Mutations in an antibody Fv designed against a ribbon-helix-helix protein

The starting design was an antibody Fv modelled against a largely helical surface of a ribbon-helix-helix domain-containing protein from Rhodospirillales. Residues are numbered sequentially along each chain, not by an antibody convention.

Starting design: VH: EVQLVQSGAEVKKPGASVKVSCKASGYDDNNMPRHWVRQAPGQGLEWIGYIRPRNGSTTYRRKFQGRVTMTADTSTSTVYMELSSLRSEDTAVYYCARNKFLILLLHFLYWGQGTLVTVSS VL: DVQVTQSPSSLSASVGDRVTITCRSSQSSTELFGFPSLSWYLHKPGKAPQLLIYETSRRASGVPDRFSGSGSGTDFTLTISSLQPEDFATYYCQQSGIRLYTFGQGTKVEIK

Target: MRLTGKNGLVLKNVTVLGRRTSLRLEPMMWRGLNEICEREGLALNEVCNLVEGRRVQSSLTAAIRVFTLSYFRTAAQEKRGWKPIPASQYPTISKNK

The third heavy-chain loop, CDR-H3, lay at the centre of the interface. Heavy F101, I103 and L104 covered a nonpolar patch formed by target L42, F67, Y71, T74 and A75, while the loop backbone hydrogen-bonded to target E40. The light chain extended this contact toward target L50 and R54, and both chains reached target E78. All structures described here, and every gain, loss or lack of change, were estimated by computation and not measured.

The first variant changed F to L at light position 33, in CDR-L1, where the phenyl ring had rested against target L50, R54 and F67. The mutation was predicted to impair binding. The Fv could no longer be placed reliably on the target, so no new contacts could be assigned. Leucine is also hydrophobic, which suggested that the size or flat face of the ring mattered as well. The starting sequence remained the working design, the one on which the next variant was built.

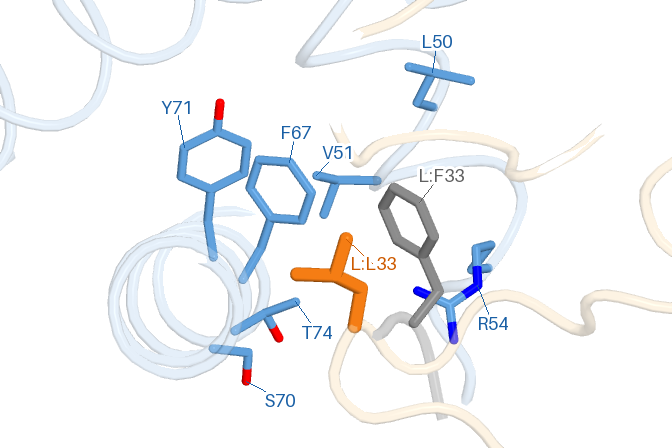
F to L at light position 33 is shown with the old side chain in gray, the new one in orange and target residues, including L50, R54 and F67, in blue. Throughout, dashed lines are the polar contacts of just the one model drawn; only those that persist from model to model count as bonds in the text.

Next, E was changed to Q at light position 55, in CDR-L2. The glutamate had lain against target R54 and formed a salt bridge with it. The calculation strongly disfavored this variant, which gave no dependable model of the complex and was dropped. Glutamine has nearly the same shape but no charge, so the ion pair was probably what the interface depended on.

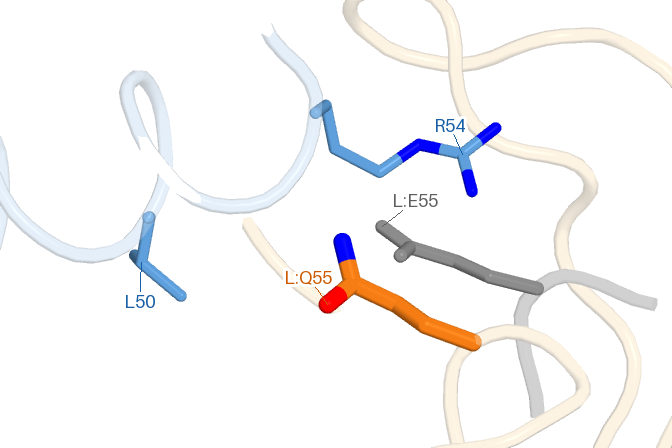
E to Q at light position 55 is shown beside target L50 and R54.

In CDR-H3, I was changed to V at heavy position 103. The isoleucine had contacted target Y71, T74 and A75, with its backbone hydrogen-bonded to target E40. By the model, this variant was much less likely to bind, and it was not kept. Its position on the target was uncertain. Removing a single carbon may have loosened the packing in this sequence background, but no contacts were available to confirm that.

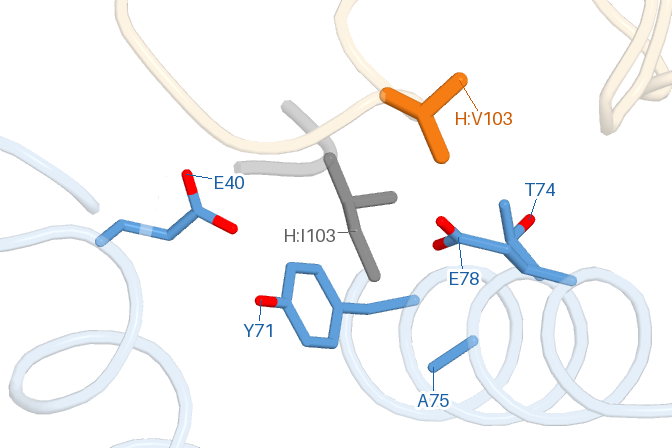
I to V at heavy position 103 is shown with the variant laid onto the earlier design's pose, near target E40, Y71, T74 and A75.

Further along the same loop, L was changed to R at heavy position 106, where the leucine had made no consistent contact with the target. This mutation was predicted to be helpful and entered the working design. The arginine only grazed target T74, so the contacts did not explain the gain. A polar side chain may simply have suited a position outside the packed core.

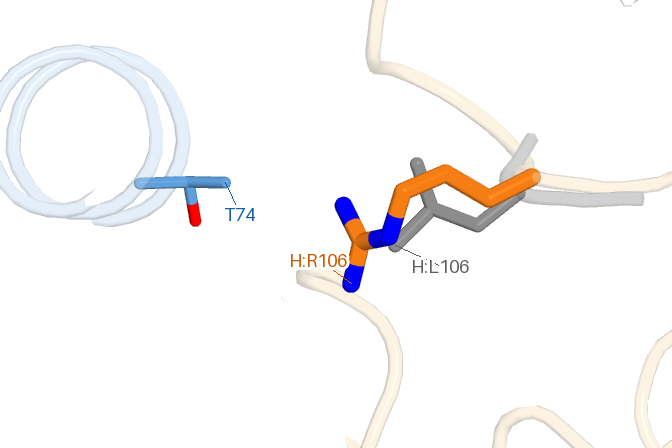
L to R at heavy position 106 is shown with target T74.

The next variant combined I to N at heavy position 103, Y to E at light position 54 and I to E at light position 98. Heavy I103 had sat on target Y71, T74 and A75, the framework residue light Y54 had brushed target R54, and light I98 in CDR-L3 had leaned on target Q77 and E78. The combination was predicted to be very harmful and was discarded. No reliable complex emerged. An amide on a nonpolar patch and an acid beside target E78 were both plausible liabilities, but the effects could not be separated.

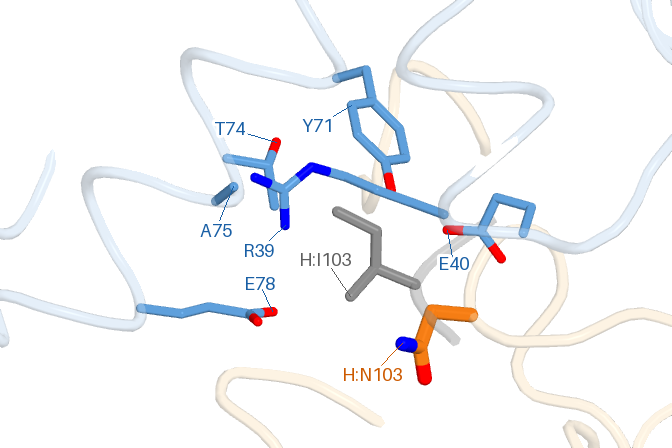
I to N at heavy position 103 is shown among target residues including E40, Y71, T74 and A75.

Another variant carried L to E at heavy position 104, L to W at light position 32 and F to D at light position 33. In the working design, heavy L104 touched target E40, F67 and Y71, light L32 touched target S70 and Y71, and light F33 touched target L50, V51, R54 and F67. Predicted binding was severely impaired, and none of the mutations was retained. The model found no convincing placement for the Fv. Burying carboxylates near target F67 would probably be costly, and tryptophan might crowd the site, although no one mutation could be blamed.

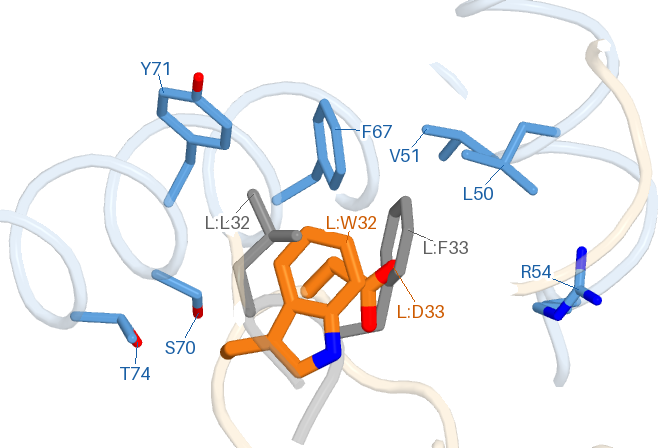
L to W at light position 32 and F to D at light position 33 are shown with target residues including L50, R54, F67 and Y71.

S to G at heavy position 57, I to V at heavy position 103 and F to N at light position 35 were then made together. Heavy S57, in CDR-H2, had no lasting target contact, heavy I103 still covered target Y71, T74 and A75, and light F35, in CDR-L1, lay against target R54. The calculation favored this variant, and all three mutations were carried forward. Heavy V103 kept the backbone hydrogen bond to target E40 and the contacts with Y71 and T74, but not A75. Neither heavy G57 nor light N35 engaged the target, and light E55 lost its packing against target R54 while keeping the salt bridge. These losses did not account for an improvement. Because the same valine had fared badly alone, its effect apparently depended on the surrounding sequence, whether the accompanying mutations or heavy R106.

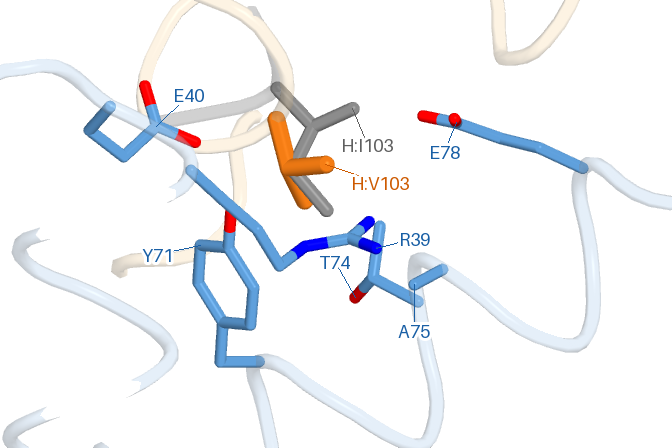
I to V at heavy position 103 is shown with target R39, E40, Y71, T74, A75 and E78.

F was next changed to G at heavy position 101, where the CDR-H3 ring had rested on target L42. The mutation was predicted to be very harmful and was rejected. Glycine made no stable contact, heavy M32 lost its contact with target E40, and heavy R52 lost both its salt bridge to target E78 and its proximity to the like-charged target R39. Besides removing nonpolar surface, glycine may have made the loop more flexible and unsettled its neighbours.

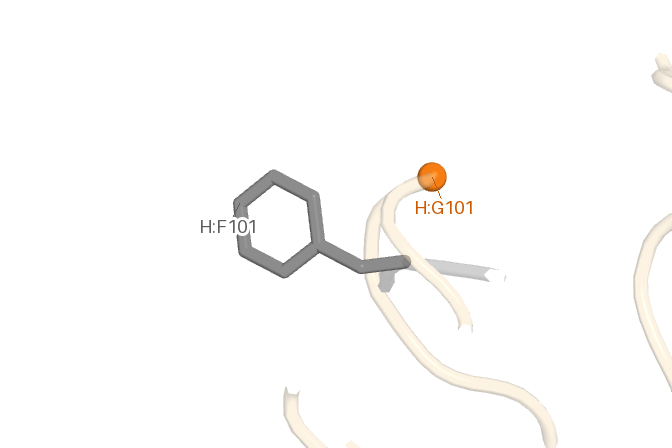
F to G at heavy position 101 is shown with the old binder laid onto the new pose and no target residue close enough to be drawn.

At the adjacent site, L was changed to R at heavy position 102. The leucine had lain along target R39, with a backbone hydrogen bond to target E40. This variant was far less likely to bind, by the model, and leucine was retained. The arginine paired with target E46 and the Fv shifted. Heavy R52 now hydrogen-bonded to the backbone of target R39, heavy L104 reached target L42, and heavy R106 formed a salt bridge with target E40. In exchange, heavy N31, M32 and R52 lost their respective contacts with target R39, E40 and E78. The new ion pairs seemed to come at the cost of a better overall fit.

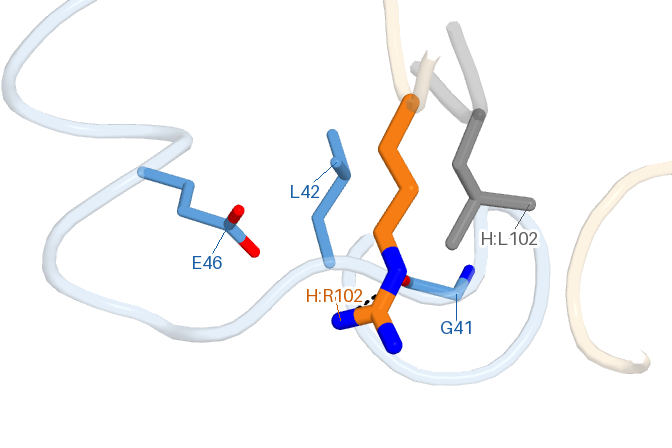
L to R at heavy position 102 is shown with the old binder laid onto the new pose, near target G41, L42 and E46.

In CDR-H1, P was changed to R at heavy position 33, where the proline had no regular partner on the target. The mutation was predicted to improve binding and joined the working design. The arginine formed a salt bridge with target E78, and heavy V103 gained contact with target A75. The long cationic side chain probably helped because it reached an acid already in the interface, reinforcing the existing arrangement.

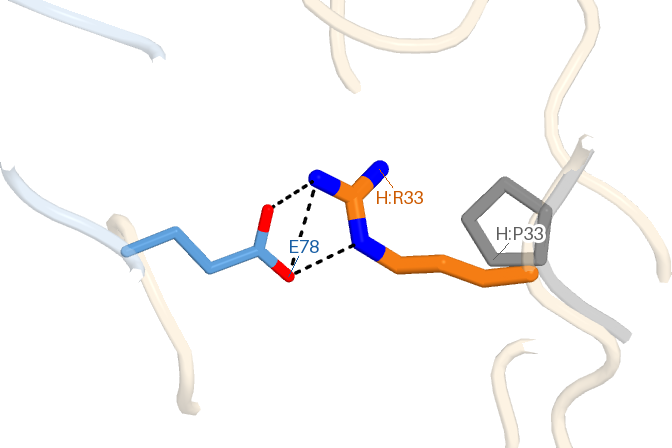
P to R at heavy position 33 is shown with target E78.

The following variant changed T to S at heavy position 59, a CDR-H2 site without persistent target contact. It was predicted to be harmless but offered no clear gain, so threonine stayed. Serine did not engage the target either, consistent with the lost methyl group having little role at the interface.

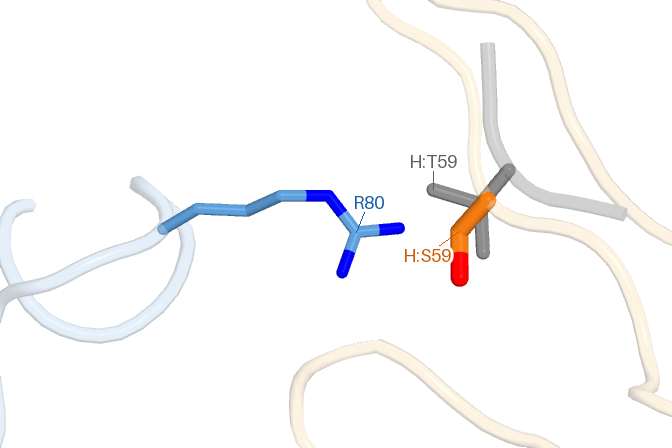
T to S at heavy position 59 is shown with target R80.

E was then changed to D at light position 55, where the glutamate still formed its salt bridge with target R54. The calculation strongly disfavored the mutation, and it was set aside. No trustworthy bound arrangement was obtained. Aspartate keeps the charge but is one carbon shorter. Taken with the glutamine result, this suggested that the site needed both a negative charge and the reach to deliver it.

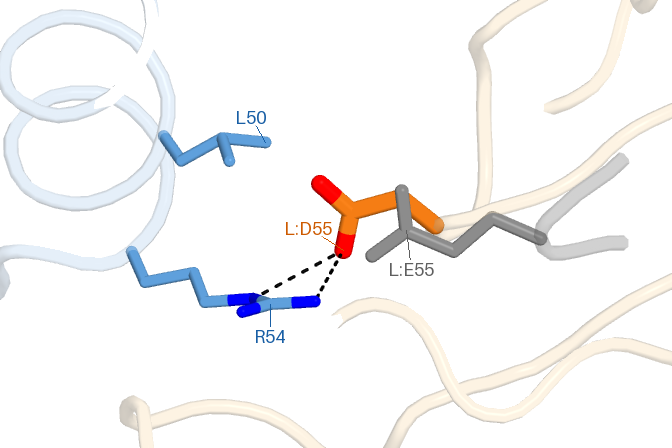
E to D at light position 55 is shown beside target L50 and R54.

Another variant changed F to E at light position 33, replacing the ring that sat among target L50, V51, R54 and F67. This was predicted to impair binding severely, and phenylalanine was kept. The complex could not be modelled with confidence. Although an acid might have paired with target R54, the rest of the site was hydrophobic and probably could not accommodate a buried charge.

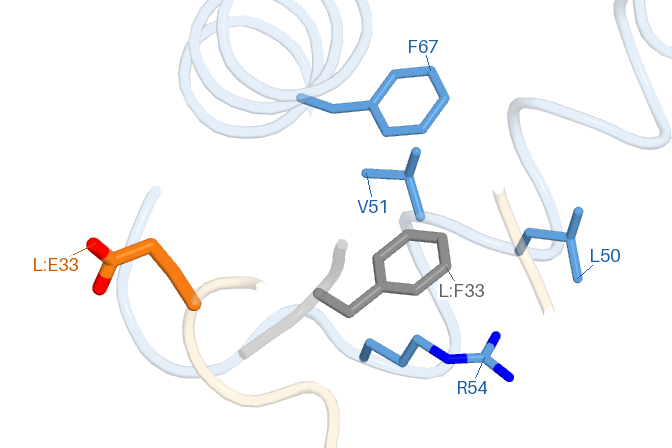
F to E at light position 33 is shown with the variant laid onto the earlier design's pose, near target L50, V51, R54 and F67.

F to E at light position 33 was also combined with R to D at heavy position 52 and R to D at light position 99. Light F33 had occupied the site just described, and heavy R52, in CDR-H2, had formed a salt bridge with target E78. Light R99, in CDR-L3, had lain against that same glutamate and hydrogen-bonded to the backbone of target Q77, E78 and K79. The model rated this variant much less likely to bind, and it was discarded. Its placement was unresolved. Reversing the charges around target E78 would be expected to cause repulsion, but the mutation at light position 33 was very harmful alone, so any added cost was unknown.

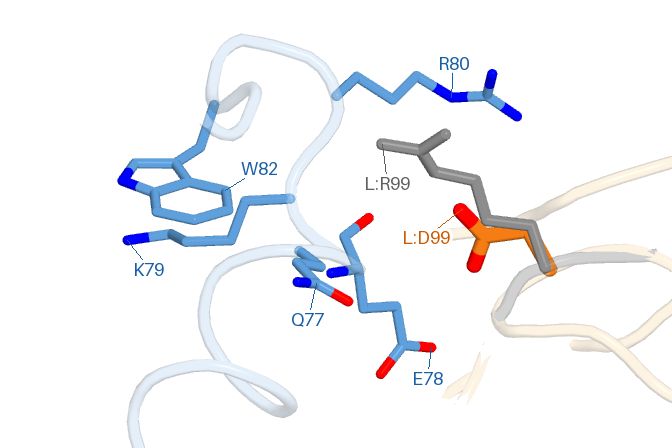
R to D at light position 99 is shown with the variant laid onto the earlier design's pose, near target Q77, E78, K79, R80 and W82.

V was next changed to W at heavy position 103, where the valine touched target Y71, T74 and A75 and bonded through its backbone to target E40. The calculation disfavored tryptophan, and valine remained. The larger residue preserved those contacts and also reached target E78, but heavy R33 lost its salt bridge to that residue. The indole may have intruded on space that the arginine needed.

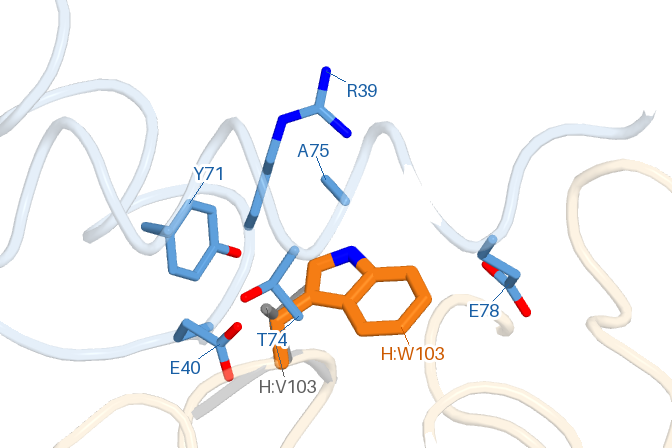
V to W at heavy position 103 is shown with target residues including Y71, T74, A75 and E78.

Also in CDR-H3, L was changed to E at heavy position 105, where the leucine had only glancing contact with target R54. The mutation was predicted to be very harmful and was not adopted. The glutamate formed a salt bridge with target R54, but heavy V103 lost contact with target A75 and light F33 with target V51. Since light E55 already paired with that arginine, another acid probably added too little to offset its desolvation and the looser packing.

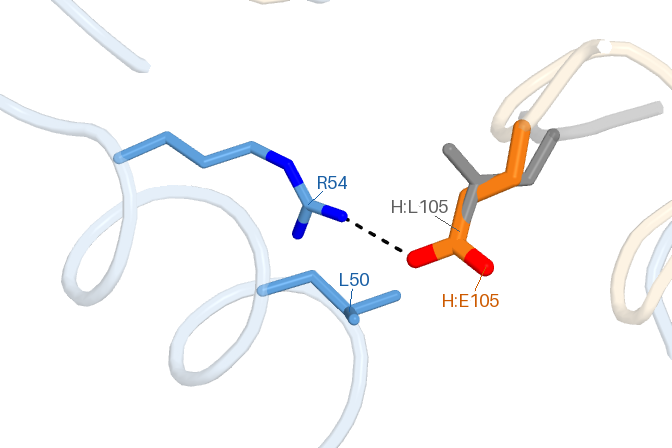
L to E at heavy position 105 is shown with target L50 and R54.

In CDR-H2, Y was changed to K at heavy position 50, where the tyrosine had hydrogen-bonded to target E78. Predicted binding was essentially unchanged, and the working design kept tyrosine. Lysine made no sustained target contact despite its complementary charge. The hydrogen bond appeared dispensable, perhaps because heavy R33 and R52 already engaged that glutamate.

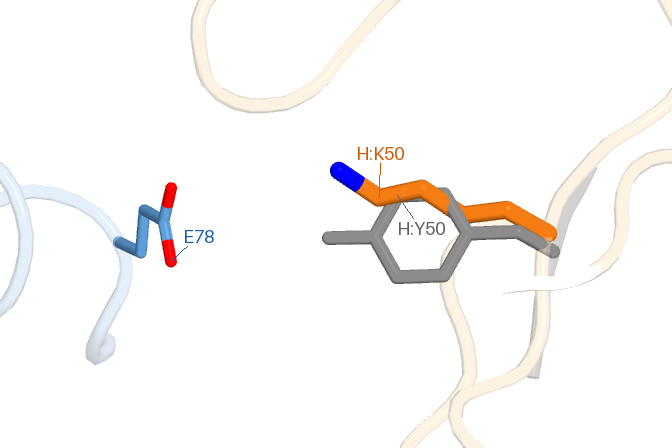
Y to K at heavy position 50 is shown with target E78.

The best design overall carried P to R at heavy position 33, S to G at heavy position 57, I to V at heavy position 103, L to R at heavy position 106 and F to N at light position 35. By the model, it was far more likely to bind than the starting design, and its interface was predicted with confidence.

Final design: VH: EVQLVQSGAEVKKPGASVKVSCKASGYDDNNMRRHWVRQAPGQGLEWIGYIRPRNGGTTYRRKFQGRVTMTADTSTSTVYMELSSLRSEDTAVYYCARNKFLVLLRHFLYWGQGTLVTVSS VL: DVQVTQSPSSLSASVGDRVTITCRSSQSSTELFGNPSLSWYLHKPGKAPQLLIYETSRRASGVPDRFSGSGSGTDFTLTISSLQPEDFATYYCQQSGIRLYTFGQGTKVEIK

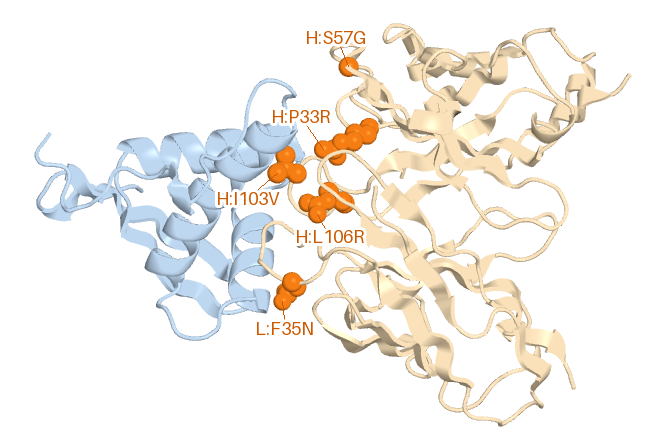
The whole final complex is shown with the target in pale blue, the binder in pale orange and the side chains that differ from the start as orange spheres.

Against this target, the predictions favored a hydrophobic centre flanked by well-placed charges. The centre called for phenylalanine at light 33 against target L50, V51, R54 and F67, phenylalanine at heavy 101 on target L42, and a compact aliphatic residue at heavy 103, with the choice of isoleucine or valine depending on context. Leucines at heavy 102, heavy 104 and light 32 completed the packing, and the CDR-H3 backbone held target E40. On the flanks, the calculation favored a full-length glutamate at light 55 for target R54 and arginines around target E78, at heavy 33, heavy 52 and light 99, although only heavy 33 was tested alone. It also preferred arginine to leucine at heavy 106, for no evident reason at the interface. It disfavored removing the central aromatic rings, placing acids in the hydrophobic patch, overfilling heavy 103 and adding salt bridges that displaced existing contacts.